# Mutating a nanobody against a Steinernema lipocalin-domain protein

The target was a lipocalin/cytosolic fatty-acid binding domain-containing protein from Steinernema, or possibly one domain of it.

Target sequence: MSTLQLLLLAALFSFAASCDVNVTFVAMTAKPVFFQMKSFDGSLSKLYHFEKNQQEQKLRLTGKNCGMHTTEVSTYKDVDGKKGPLVKHSISILEGSGTITYWVVDDLRALMVARVGVMCALDCGGRG

Starting nanobody sequence: EVQLVESGGGLVQAGGSLRLSCVASGINFSTAYMAWYRQPPGNERDWVATIAGGSTLYADSVKGRFTVSRDNAKNTLYLQMNSLEPEDTATYYCWDILRKIWGQGTLVTVSS

Predicted complex (target, then binder):
């Protein structure tokens, strides 16, 4: 089996079973906020901290069978530079490969404001 | 009750322009987070543009050609579409991000 055939087979298996979601968080508030993402593989991101308007944080979620598990976003108040109480916990089921953009807004919720190439169930936008 | 009604779709030649409208009732438009999505025939809905708090965001495929705007006094969201291409053919929907409400859609057909 040639090296090219192995690479093509690996690419096909990855495409058929894989998920590759590029997530961008953008601060649309000057208020400080902590946030954290739990990936569909159960892993927890580091705790991110926005302190200024227009800050960005990017994450890449990769794996298999992402549609079988939840992806979660949690935002927390900043209490004297430390993680404070939970503000909003959002749960989505994502599938496919593409991009998602969240805006963290003045009430410290993370709103999914753009989604390209990724299918989404449950919380696929903001809540009122 | 909150309702969103799109209009302004139709048949247009490639290179042409259309302006879509989405009239909202029952919401305070000045604080709303609104988006345009489109659904090409036989495909899923794809994001086009978002507007909120004086900020806008566009899908790469429409940047420089489409402009989202709003008139808060008329509770109306607009999508100005210029330099239309056949791949822009889709049913266009307005979406209230916070309330998770879709409009009924308006069909845009771009002929070559």
């Amino acid at each position: 089996m040639s090296t090219l055939q192995l690479l093509l087979l690996a690419a096909l298996f990855s495409f058929a079973a894989s998920c590759d979601v590029n997530v961008t968080f953008v601060a649309m508030t000057a208020k400080p906020v902590f946030f954290q993402m739990k990936s569909f593989d159960g892993s927890l991101s580091k705790l991110y901290h926005f302190e200024k308007n227009q800050q960005e944080q990017k994450l890449r979620l990769t794996g298999k069978n992402c549609g079988m598990h939840t992806t979660e976003v949690s935002t927390y108040k900043d209490v004297d530079g430390k993680k404070g109480p939970l503000v909003k916990h959002s749960i989505s089921i994502l599938e496919g490969s593409g991009t998602i953009t969240y805006w963290v807004v003045d009430d410290l919720r993370a709103l999914m404001v753009a989604r390209v190439g990724v299918m989404c169930a449950l919380d696929c936008g903001g809540r009122g | 009750e909150v309702q969103l009604v799109e209009s302004g779709g139709g048949l247009v030649q490639a290179g042409g322009s259309l302006r879509l409208s989405c009239v909202a009732s029952g919401i305070n438009f000045s604080t709303a987070y609104m988006a345009w999505y489109r659904q090409p025939p036989g495909n899923e809905r794809d994001w086009v543009a978002t507007i909120a708090g004086g900020s806008t965001l566009y899908a790469d495929s429409v940047k420089g050609r489409f402009t989202v705007s709003r008139d808060n006094a008329k509770n109306t969201l607009y999508l100005q579409m210029n330099s239309l291409e056949p791949e822009d053919t889709a049913t266009y929907y307005c979406w209230d991000i916070l309330r998770k409400i879709w409009g009924q859609g308006t069909l845009v057909t771009v002929s070559s």

All structures and binding changes described here were computed for each variant, and none was measured.

## 1. K100M

The first step replaced the nanobody's K100, a CDR3 residue that formed a salt bridge with target D123. Predicted binding was much stronger, and the K100M variant became the parent for further mutations. Methionine lay against target D123, C124, G125 and R127, suggesting that close packing along this loop was worth more than the charge pair.

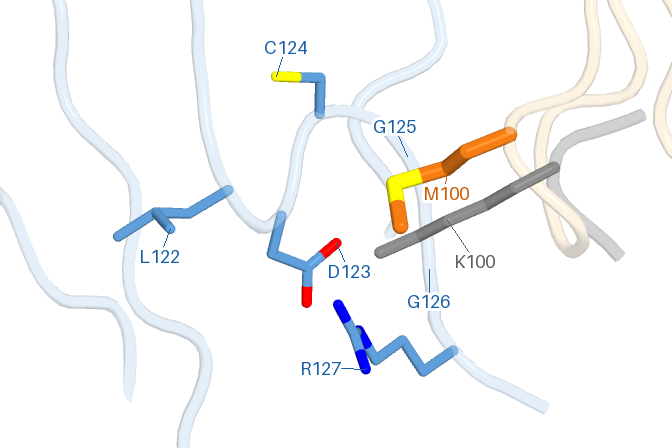
K100M beside target residues L122 to R127, with the old side chain in gray, the new one in orange and the target's residues in blue. Dashes in these pictures mark polar contacts in a single prediction; the discussion ignores those that don't recur across predictions.

## 2. S55F

S55F put an aromatic ring in place of a CDR2 serine that rested against target W103. The modelled interface deteriorated sharply, and the parent was kept. Phenylalanine touched both M28 and W103 of the target, so lost contacts did not explain the result; the site may accommodate bulk poorly.

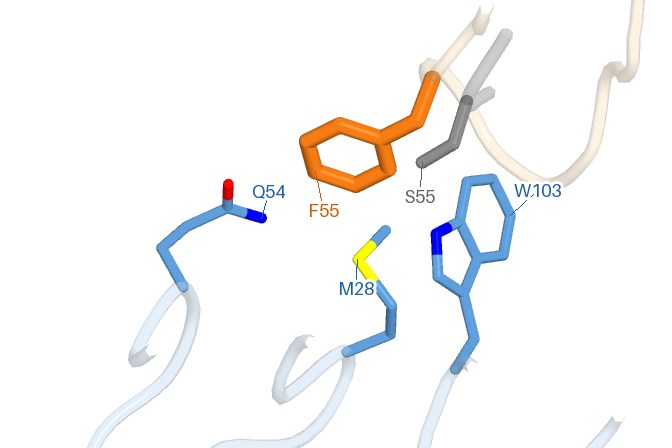
S55F with target M28, Q54 and W103.

## 3. Y33I

In CDR1, Y33 covered target W103, V105 and L111. Y33I was predicted to diminish binding greatly and was discarded. Isoleucine only grazed L111, although the binder's A52 gained contact with W103. The smaller side chain probably could not span this hydrophobic patch as the ring had.

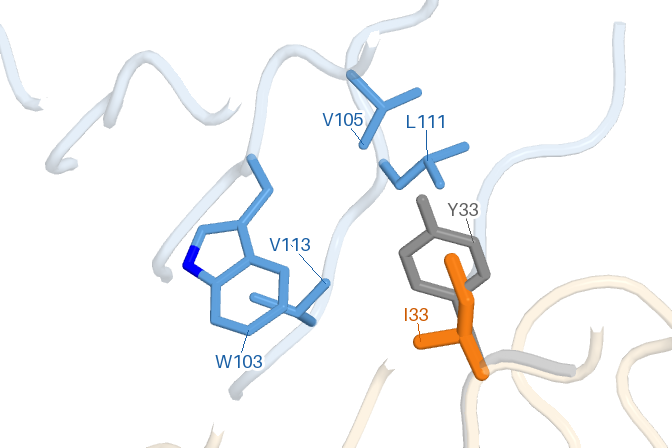
Y33I with target W103, V105, L111 and V113.

## 4. M100R

M100R exchanged the CDR3 methionine, which contacted target D123, C124, G125 and R127, for arginine. By the model, the variant was far less likely to bind, so methionine stayed. Arginine formed a salt bridge with D123 but lost the other packing and brought its positive charge near R127. Repulsion there may have offset the attraction, as it may have for lysine.

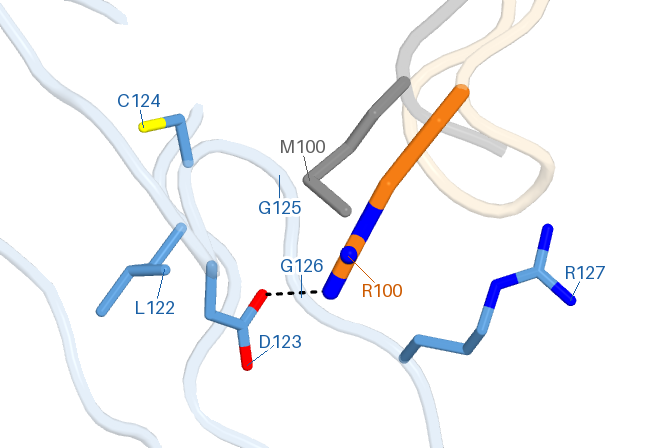
M100R with target residues L122 to R127.

## 5. I97S

I97 in CDR3 lay against target V113 and G125, and its backbone hydrogen-bonded to that of G126. I97S was expected to hurt binding severely and was dropped. The variant could not be placed reliably on the target, so its contacts were unknown, but the loss of hydrophobic bulk was a plausible cause.

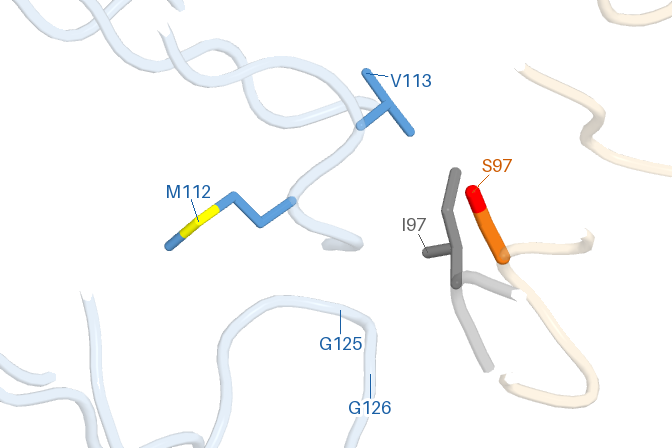
I97S with target M112, V113, G125 and G126.

## 6. R99N

R99N changed a CDR3 arginine that had no consistent contact with the target. The modelled interface improved, and the mutation joined K100M in the parent. Asparagine merely brushed target R127, too little to explain the gain. Removing a positive charge near that arginine may have mattered more.

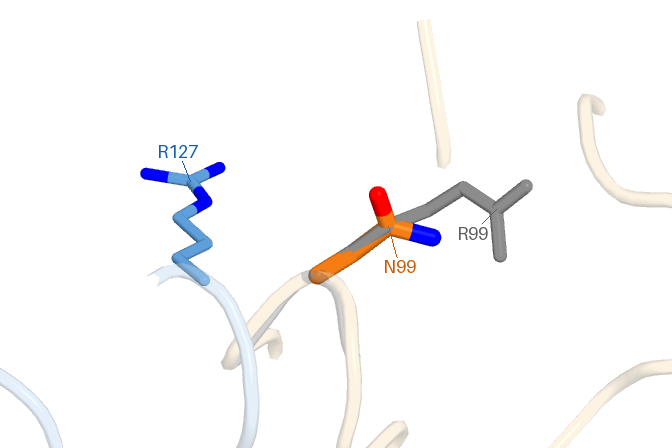
R99N with target R127.

## 7. Y33L

Y33L substituted leucine for the CDR1 tyrosine lying across target W103, V105 and L111. Predicted binding was much weaker, and tyrosine was retained. No dependable arrangement of the complex emerged. Together with Y33I, this suggested that hydrophobicity alone could not replace the reach and flat face of the ring.

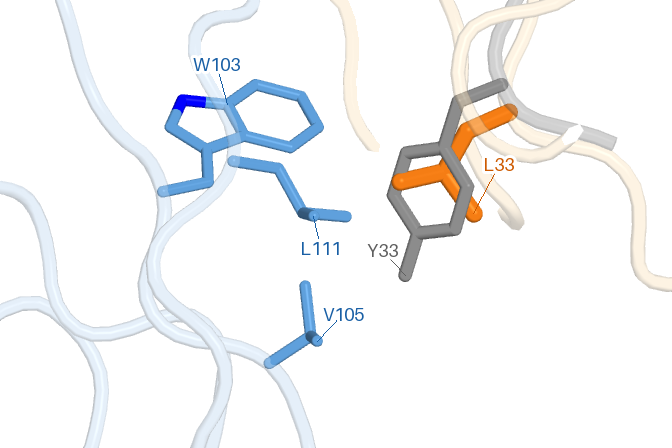
Y33L with target W103, V105 and L111.

## 8. L57I

L57 in CDR2 touched target T101 and W103. L57I, which moved the side chain's branch closer to the backbone, was predicted to diminish binding and was not kept. Isoleucine held on to W103 but lost T101, so shape apparently mattered even between residues of equal size.

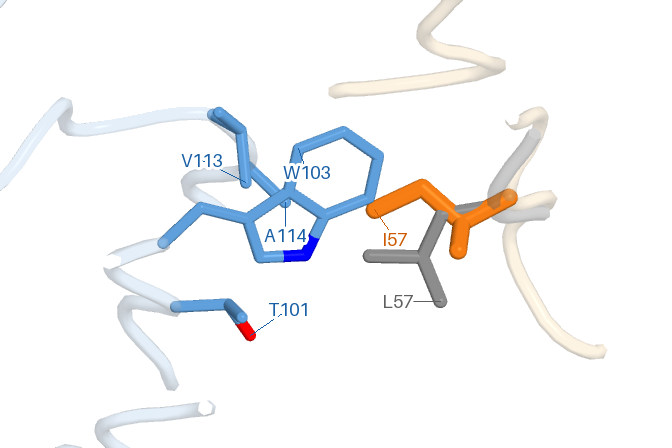
L57I with target T101, W103, V113 and A114.

## 9. T50Q

T50Q lengthened a CDR2 residue that sat against target V113 and hydrogen-bonded to its backbone. The modelled interface deteriorated markedly, leaving the parent in place. The variant's position on the target was uncertain. Glutamine can also form hydrogen bonds, but was perhaps too long for a site so close to the target strand.

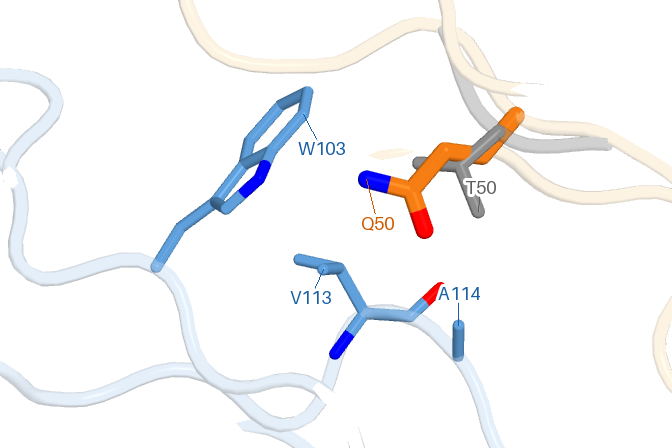
T50Q, laid onto the parent's pose, with target W103, V113 and A114.

## 10. M100Q

In the current parent, M100 of CDR3 contacted target D123, C124 and G125. M100Q left predicted binding essentially unchanged and was not adopted. Glutamine preserved these contacts and added hydrogen bonds to D123 and the backbone of C124. An uncharged, flexible chain of similar length seemed sufficient, and the new bonds may only have repaid the cost of shedding water.

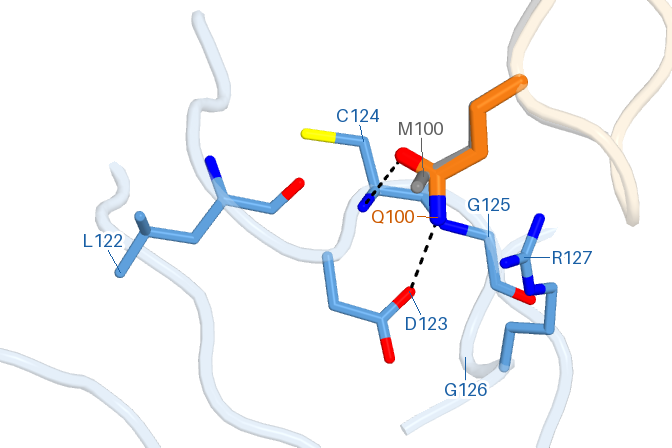
M100Q with target residues L122 to R127.

## 11. I97T

I97T placed a smaller, polar, similarly branched residue where the CDR3 isoleucine met target V113 and G125. The variant was much less likely to bind, by the model, and was set aside. Threonine kept G125 but lost V113, supporting the inference from I97S that hydrophobic contact with this valine was important.

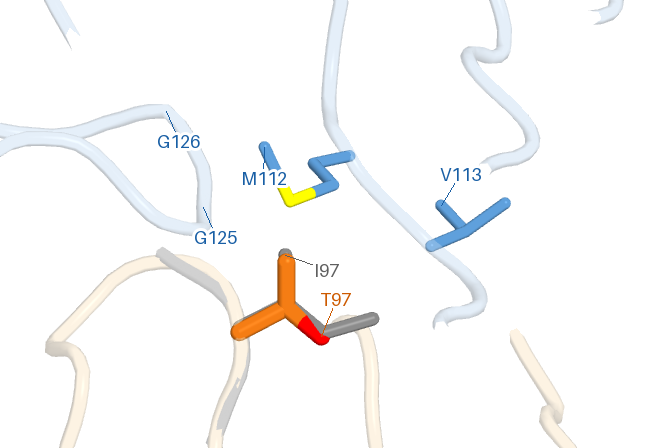
I97T with target M112, V113, G125 and G126.

## 12. M100F

M100F introduced a ring in place of the CDR3 methionine running along target D123, C124 and G125. It was expected to hurt binding substantially, and the parent stood. The prediction gave no trustworthy binding geometry. Although uncharged, phenylalanine may have been too broad and rigid to follow the loop as methionine and glutamine did.

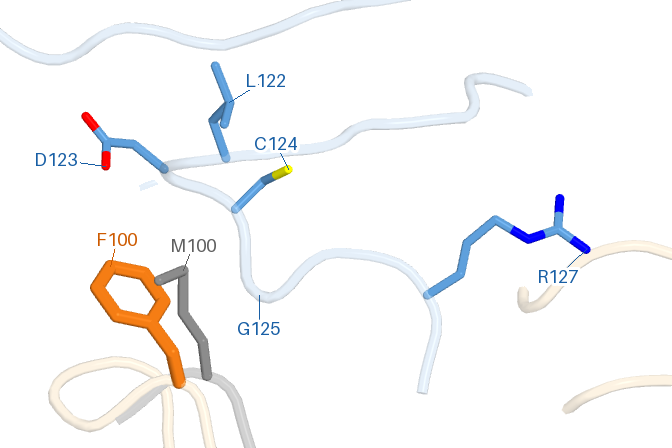
M100F with target L122, D123, C124, G125 and R127.

## 13. A52G

A52G removed the methyl group of a CDR2 alanine that only skimmed target W103. The mutation was predicted to boost binding and was carried forward with K100M and R99N. Glycine's own contact remained marginal, but the binder's T50 now rested against W103, as it had in the starting design. Extra room or backbone freedom may have let the loop settle against the tryptophan.

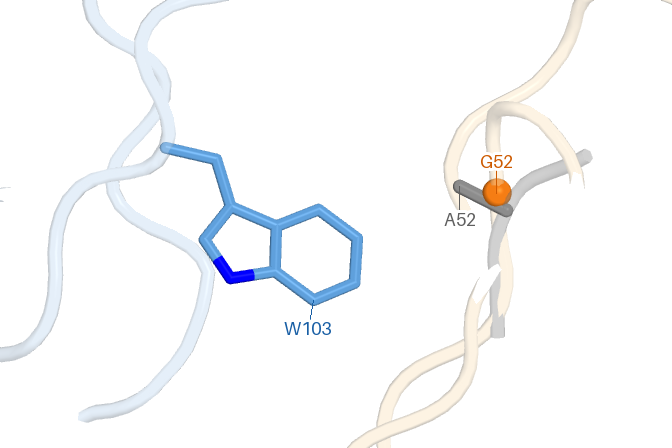
A52G with target W103.

## 14. L98D

L98D put a negative charge in place of a CDR3 leucine that touched target L111. The modelled interface was about as good as before, and leucine remained. Aspartate gave up L111 for a salt bridge with target R109, apparently an even exchange.

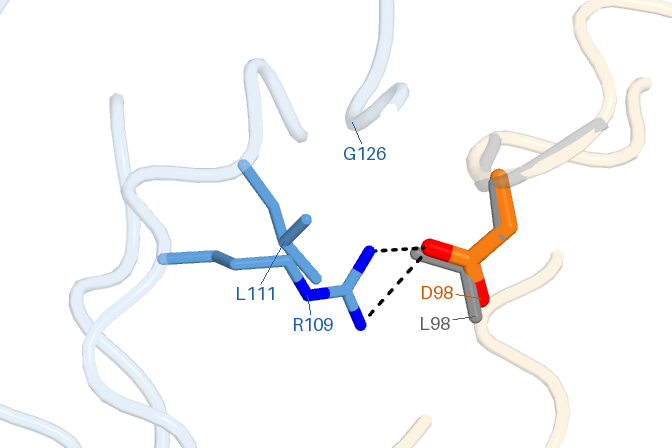
L98D with target R109, L111 and G126.

## 15. L57P

L57P replaced the CDR2 leucine that spanned target T101 and W103. Predicted binding was weaker, so the mutation was rejected. Like isoleucine, proline retained only W103. The shared loss pointed to the value of reaching T101, though proline's constraint on the backbone may also have contributed.

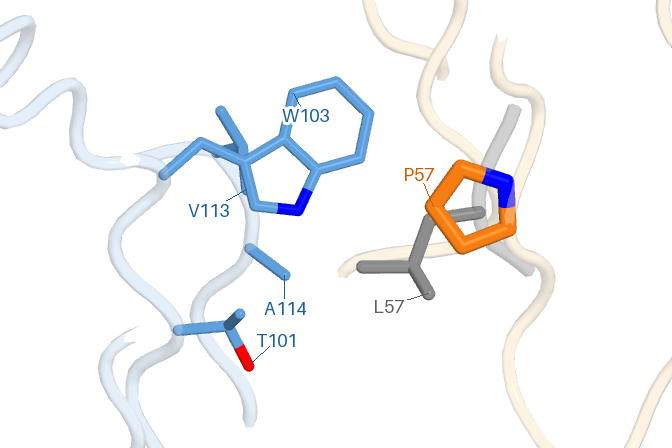
L57P with target T101, W103, V113 and A114.

## 16. L98F

L98F enlarged the CDR3 side chain next to target L111. By the model, the variant was about as likely to bind as the parent, which was kept. Phenylalanine lay against target R109 and R127 instead of L111. This position seemed tolerant because different side chains could find different partners.

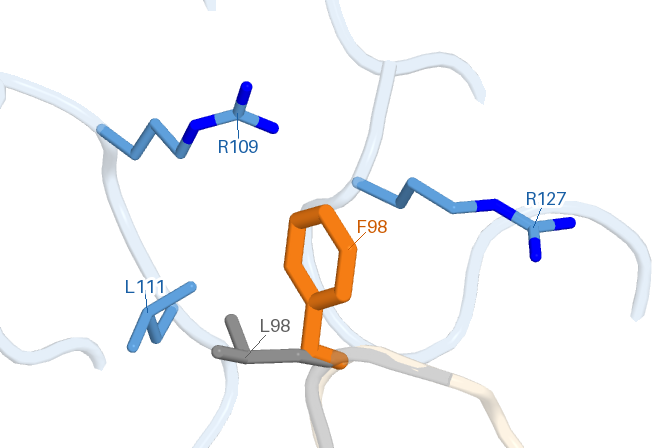
L98F with target R109, L111 and R127.

## The final design and what the predictions favor

The best design came from step 13 and combined A52G, R99N and K100M. Its predicted binding was much stronger than that of the starting nanobody, and its interface was modelled with confidence.

Final nanobody sequence: EVQLVESGGGLVQAGGSLRLSCVASGINFSTAYMAWYRQPPGNERDWVATIGGGSTLYADSVKGRFTVSRDNAKNTLYLQMNSLEPEDTATYYCWDILNMIWGQGTLVTVSS

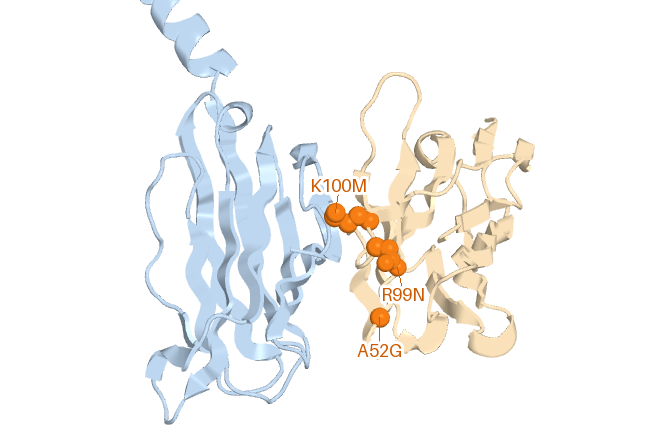
The whole final complex, with the target in pale blue, the binder in pale orange and the side chains that differ from the start as orange spheres.

Against the target's strands, the predictions favored closely fitted, largely hydrophobic contacts: the binder's aromatic Y33 over W103, V105 and L111, its I97 against V113, and its L57 reaching both T101 and W103. Elsewhere in CDR2 they favored small residues, namely G52, S55 and T50, the last hydrogen-bonded to the backbone of target V113. The binder's E44, D46, W47 and W95 also made contacts, including hydrogen bonds from W47 to the target backbone at V113 and R115, but their importance was not tested.

Along the target loop from D123 to R127, the predictions favored an uncharged, flexible methionine or glutamine at binder position 100 and asparagine over arginine at 99, while 98 accepted leucine, aspartate or phenylalanine. They disfavored positive charge at 99 or 100, even where it offered a salt bridge, as well as phenylalanine at 55 or 100, glutamine at 50, isoleucine or proline at 57, branched aliphatic residues at 33 and small polar ones at 97.